# Antibody Fv design against a putative lipid-transfer protein

The target is putative non-specific lipid-transfer protein 14 from Petrosaviidae.

Target sequence: MSCMKEATHASIDCTTVLSLISGCSNFVEFGDPEPLLGTPCCDGVTNMYKVASDSIENRRSTCNCMMGFITMYNPNATAVARLPGLCGVSLGFTIDPATACDT

Starting Fv, with each chain numbered sequentially: VH: EVQLVESGGGLVQPGGSLRLSCAASGFTLGSYYMHWVRQAPGKGLEWVASINANYGLISYADSVKGRFTISADTSKNTAYLQMNSLRAEDTAVYYCARDDGGGSYDFDDTILGFAYWGQGTLVTVSS VL: DIQMTQSPSSLSASVGDRVTITCRASQSIELLFAWYQQKPGKAPKLLIYSASNLQSGVPSRFSGSRSGTDFTLTISSLQPEDFATYYCQQLHGAVWTFGQGTKVEIK

All structures and binding effects described here come from computation, not experiment.

## CDR-H1, CDR-H3 and CDR-L1

Step 1 combines H:p.Thr28Arg, H:p.Tyr105Leu and L:p.Leu31Asp (H: and L: mark the binder's heavy and light chains; unprefixed residues are the target's). H:Thr28 has no stable contact, H:Tyr105 lies against Ser11, Ile12 and Asp13 and hydrogen-bonds to the Ser11 backbone, and L:Leu31 rests on Phe69 and Tyr73. The variant ranks far worse than the start, which remains the working design. No reliable complex is predicted, so the edits' effects cannot be separated.

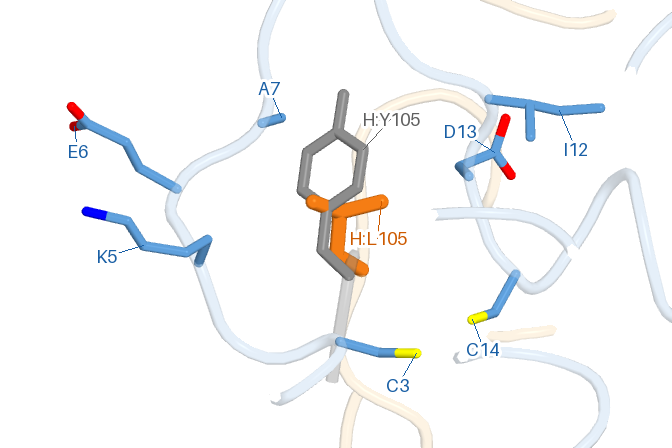
H:p.Tyr105Leu near target Ile12, Asp13 and Cys14, with the old side chain gray, the new one orange and target residues blue. These views use one predicted model apiece and draw its polar contacts as dashes; the discussion ignores those that don't recur across predictions.

## CDR-H2 and neighboring loops

Step 2 applies H:p.Asn54Asp to a residue with no persistent target contact. Predicted affinity is about the same, and the edit is not kept. The aspartate finds no partner either, and the loss of a hydrogen bond from the H:Gly101 backbone to Thr15 has little apparent effect.

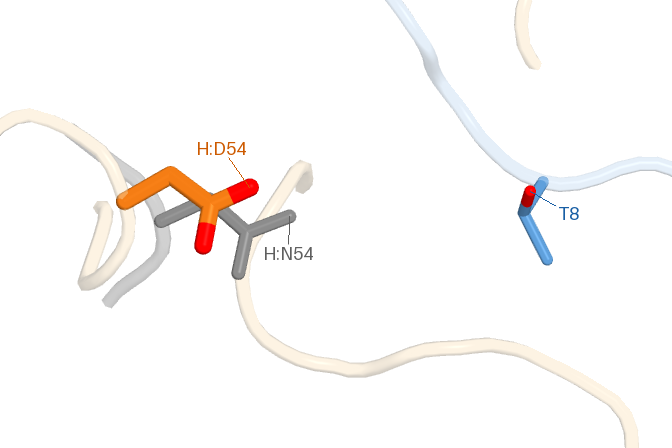
H:p.Asn54Asp with target Thr8.

Step 3 brings together H:p.Tyr33Arg, H:p.Tyr55Pro and L:p.Ile29Thr. H:Tyr33 contacts Thr16 and hydrogen-bonds to Ser19, against which it also packs. H:Tyr55 covers Ile12 and Val51 while bonding to the backbone of Ser11 and Ile12, and L:Ile29 meets Ser25, Phe69 and Tyr73. The set is predicted to weaken binding and is dropped. The arginine pairs with Asp13, touches Thr15 and bonds to Thr16, but leaves Ser19. Proline retains the packing without the hydrogen bonds, and threonine reaches only Ser25. Together, these losses probably outweigh the new salt bridge.

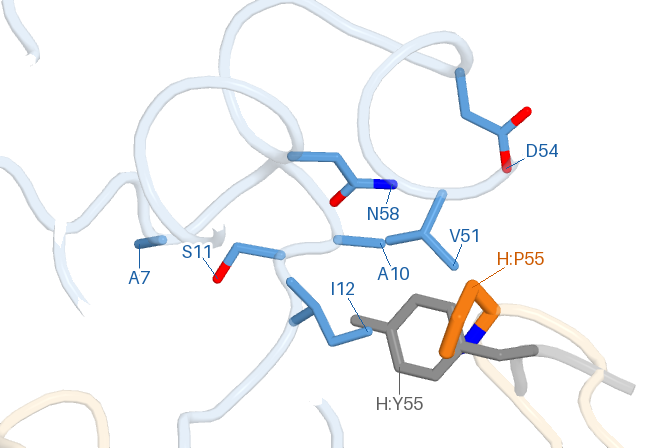
H:p.Tyr55Pro beside target Ser11, Ile12 and Val51.

## CDR-H3 and the light-chain contacts around Ser22

In step 4, H:p.Asp108Gly removes a side chain that only grazes Met72. The ranking hardly moves, and the working design stands. Glycine is equally peripheral, suggesting that the aspartate contributes little.

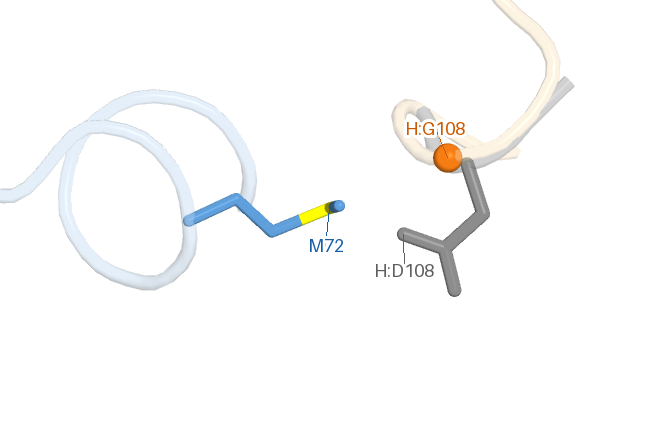
H:p.Asp108Gly near target Met72.

Step 5, L:p.Leu91Gly, removes a side chain seated against Ser19 and Ser22. By the model, this variant is far less likely to bind, and it is discarded. Its placement on the target becomes uncertain. Glycine probably leaves a cavity and may also loosen CDR-L3.

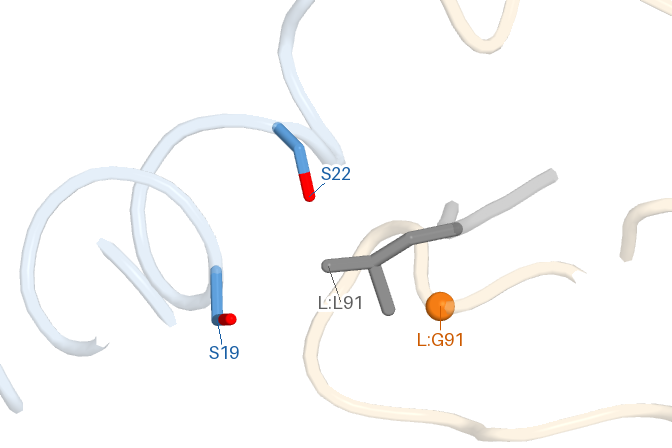
L:p.Leu91Gly with target Ser19 and Ser22.

Step 6 makes H:p.Ser104Thr, where the serine's backbone hydrogen-bonds to that of Cys14. Predicted binding is essentially unchanged, so serine stays. Threonine only brushes Asp13 and Cys14, which suggests that the backbone bond is dispensable here.

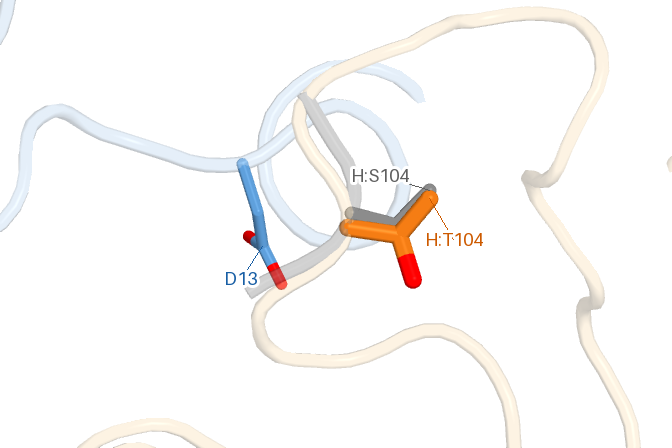
H:p.Ser104Thr next to target Asp13.

Step 7 tests L:p.Leu31Asp alone, replacing the leucine on Phe69 and Tyr73. Predicted affinity is lower, and the edit is rejected. Aspartate makes no lasting contact. L:Glu30 now touches Phe69, while CDR-H3 loses contacts with Ser11, Asp13 and Leu18. A small, charged side chain seems a poor match for the aromatic patch, although this milder decline does not account for all of step 1.

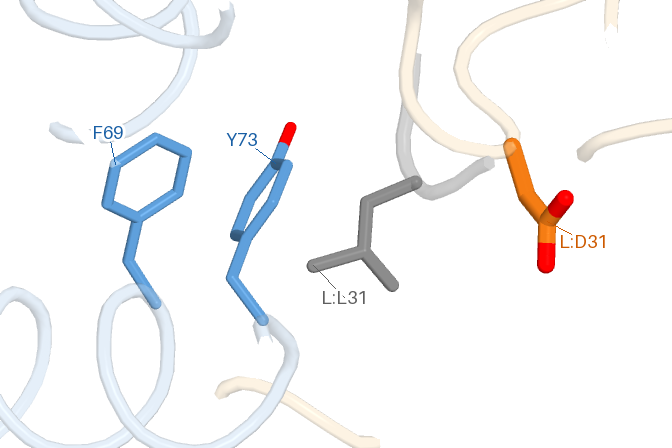
L:p.Leu31Asp opposite target Phe69 and Tyr73.

Step 8 introduces L:p.Leu32Thr at a leucine that leans on Ser22. The variant ranks about level and is not adopted. Threonine makes only glancing contact with Leu18 and Ser22, so the leucine's packing appears to add little.

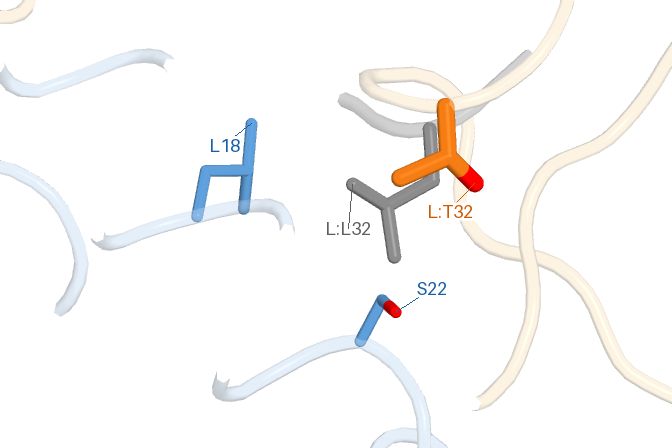
L:p.Leu32Thr with target Leu18 and Ser22.

Step 9 returns to the leucine against Ser19 and Ser22 with L:p.Leu91Tyr. This edit is predicted to diminish binding, and leucine is retained. Tyrosine contacts both serines, but the L:Ala94 backbone loses its hydrogen bond to Ser22. Taken with the more damaging glycine, this suggests a site that needs filling but accommodates a bulky ring poorly.

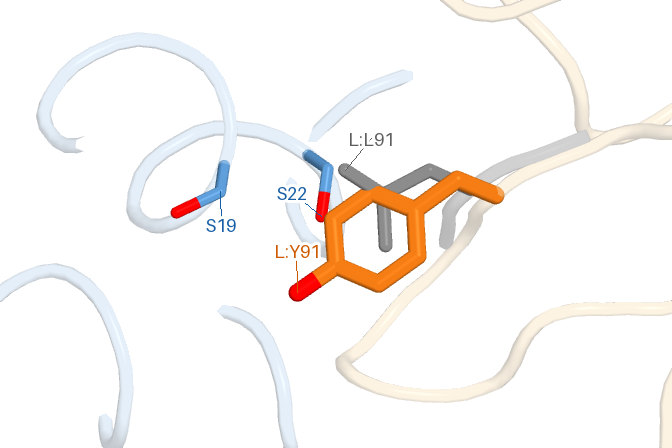
L:p.Leu91Tyr against target Ser19 and Ser22.

In step 10, L:p.His92Ala shortens a residue lying over Gly23. It ranks far worse, leaving the working design unchanged. Alanine contacts Ser22 instead, L:Gln27 and L:Ile29 lose Ser25, and H:Gly103 loses its bond to Asp13. L:Ser28 gains a hydrogen bond to Glu29, but L:Glu30 also comes close to that like charge. The histidine may therefore help position the light chain on the target.

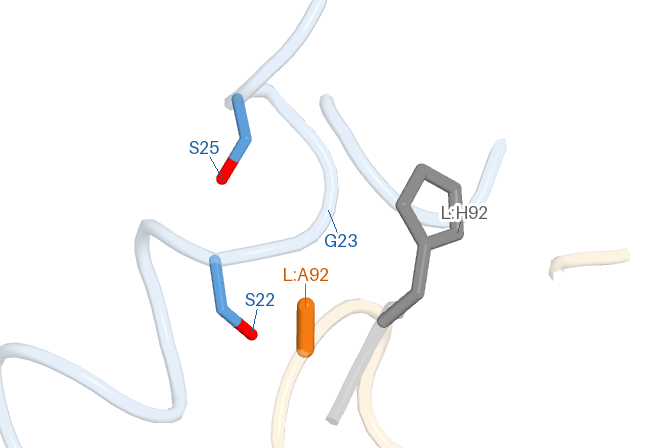
L:p.His92Ala near target Ser22, Gly23 and Ser25.

## CDR-H2 at Asp13 and Thr16

Step 11 applies H:p.Asn52Lys to an asparagine that hydrogen-bonds to Thr16. The edit is predicted to strengthen binding, and the variant becomes the working design. Lysine preserves the Thr16 bond and adds a salt bridge to Asp13. Its length and positive charge probably let it gain the acidic partner without giving up the existing one.

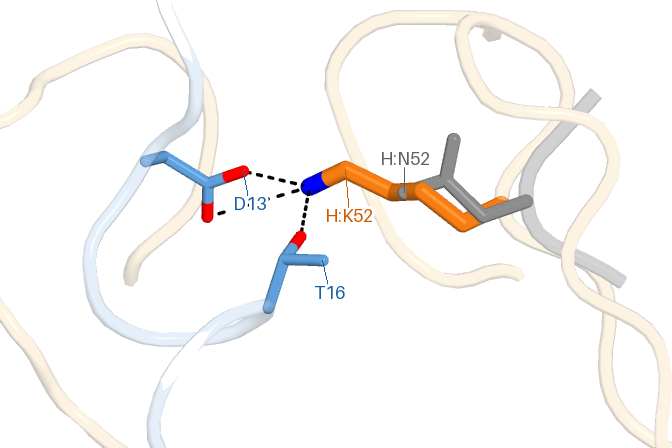
H:p.Asn52Lys with target Asp13 and Thr16.

## CDR-H3 and the surfaces around Leu18 and Phe69

Step 12 combines H:p.Asp106Val, L:p.Leu31Ile and L:p.His92Met. H:Asp106 skims Cys14, L:Leu31 sits on Phe69 and Tyr73, and L:His92 covers Gly23 and, in this design, hydrogen-bonds to Ser25. Predicted affinity is far lower, and none of the edits is kept. The model cannot place the variant with confidence. Losing the histidine is a plausible cause given step 10, but the other edits may contribute.

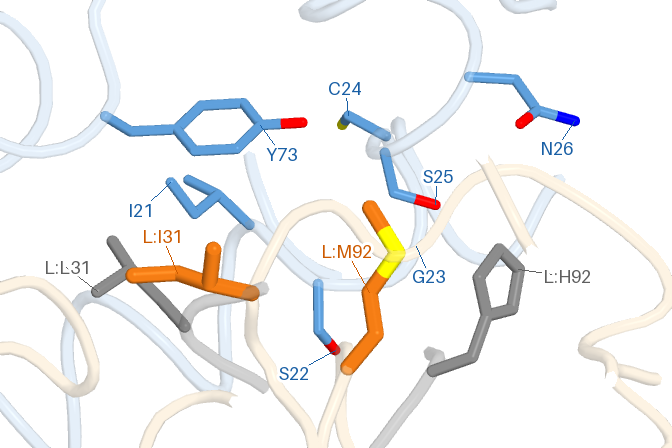
L:p.His92Met and L:p.Leu31Ile, superimposed on the earlier design's pose, near target Gly23, Ser25 and Tyr73.

Step 13 makes H:p.Leu57Asp, H:p.Tyr105Phe and H:p.Phe107Asp. H:Leu57 contacts Leu20 and Asn47, H:Tyr105 lies along Ser11 to Asp13, and H:Phe107 nestles among Cys14, Leu18, Gly68, Phe69 and Met72. The combination ranks far worse and is set aside. Again, no dependable binding geometry emerges. Placing carboxylates on largely nonpolar surfaces is likely to be costly, though no single edit is isolated.

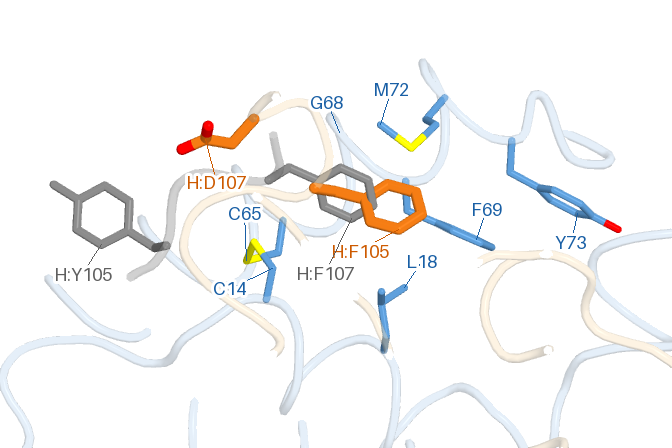
H:p.Tyr105Phe and H:p.Phe107Asp, superimposed on the earlier design's pose, near target Cys14, Leu18, Phe69 and Met72.

Step 14 makes H:p.Gly103Asp, H:p.Tyr105Asp and L:p.Leu32Phe. H:Gly103 is at the edge of Asp13, H:Tyr105 lies along Ser11 to Asp13, and L:Leu32 touches Ser22. The set is predicted to boost binding, and all three edits enter the working design.

H:Asp103 remains marginal, H:Asp105 switches to Ser61 and hydrogen-bonds to it, and L:Phe32 spans Leu18, Ile21 and Ser22. Elsewhere, H:Tyr55 gains a bond to the Ala10 backbone and the H:Ile111 backbone gains one to Thr15, while some heavy-chain packing on Cys14 and Leu20 disappears. Broader nonpolar coverage and the new polar partner could each help, but their shares are unresolved.

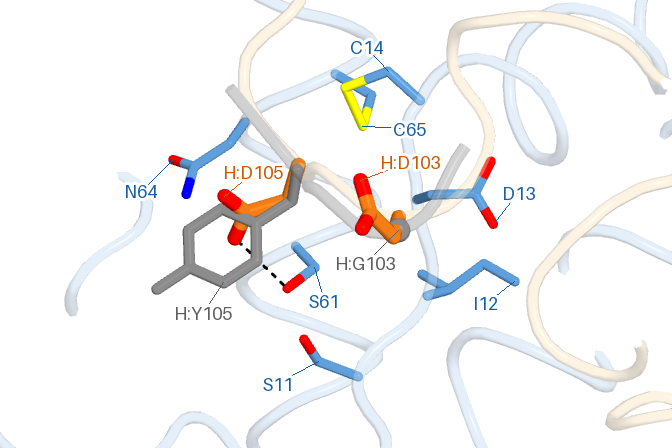
H:p.Tyr105Asp and H:p.Gly103Asp with target Ser11, Ile12, Asp13 and Ser61.

Step 15 combines H:p.Gly101Glu, H:p.Asp106Asn and L:p.Gly93Asp. The glycines hydrogen-bond through their backbones to Thr15 and Ser22, respectively, while H:Asp106 has only a faint contact with Cys14. By the model, the variant is less likely to bind, and it is not carried forward. The new residues make much the same contacts, but the bonds from H:Tyr33 to Ser19 and H:Ile111 to Thr15 are lost as nearby packing shifts. Replacing flexible glycines may strain the loops, although the contacts do not identify a responsible edit.

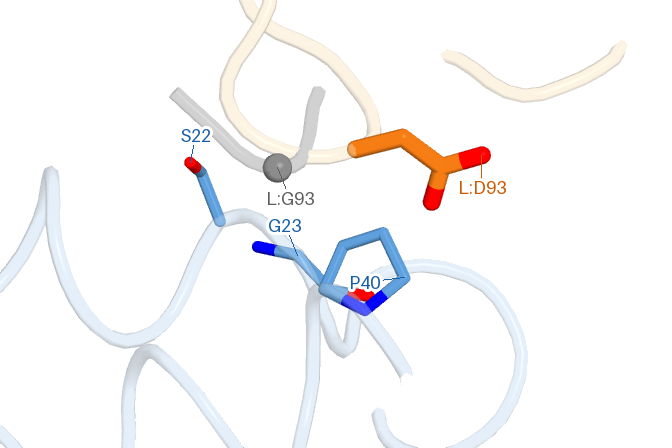
L:p.Gly93Asp near target Ser22, Gly23 and Pro40.

## Final design and target preferences

The best design is that of step 14, carrying H:p.Asn52Lys, H:p.Gly103Asp, H:p.Tyr105Asp and L:p.Leu32Phe. It ranks far better than the start, and its interface is predicted with confidence.

Final sequence: VH: EVQLVESGGGLVQPGGSLRLSCAASGFTLGSYYMHWVRQAPGKGLEWVASIKANYGLISYADSVKGRFTISADTSKNTAYLQMNSLRAEDTAVYYCARDDGGDSDDFDDTILGFAYWGQGTLVTVSS VL: DIQMTQSPSSLSASVGDRVTITCRASQSIELFFAWYQQKPGKAPKLLIYSASNLQSGVPSRFSGSRSGTDFTLTISSLQPEDFATYYCQQLHGAVWTFGQGTKVEIK

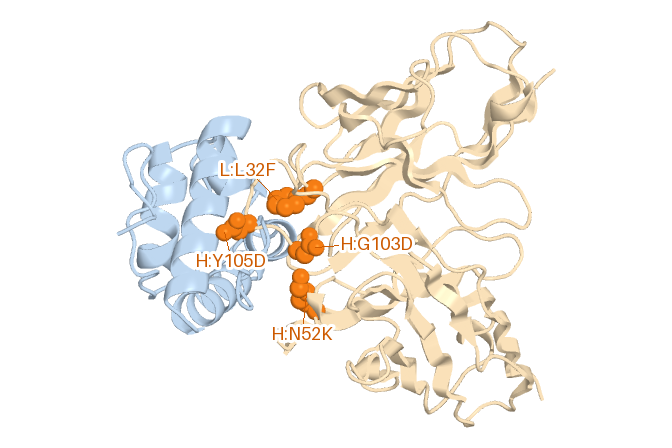
The final complex, with the target pale blue, the binder pale orange and side chains that differ from the start shown as orange spheres.

The predictions favor nonpolar coverage of Leu18, Phe69, Met72 and Tyr73, supplied mainly by H:Phe107 and L:Leu31. Around Ser19, Ser22 and Gly23, they favor a medium-sized aliphatic residue at L:91 and histidine at L:92. Near Asp13 and Thr16, they favor a long, positive side chain at H:52, the only edit predicted to help on its own.

Phenylalanine at L:32 and an aspartate at H:105 that reaches Ser61 are supported only jointly, together with H:Asp103. The hydrogen-bonding tyrosines at H:33 and H:55, isoleucine at L:29 and glycines at H:101 and L:93 also appear worth keeping, on evidence from combined edits. Positions H:54, H:104 and H:108 tolerate the substitutions tried.

The predictions disfavor acidic residues on the aromatic patch, either emptying or enlarging L:91, removing the L:92 histidine, and gaining a salt bridge at the expense of established packing and hydrogen bonds.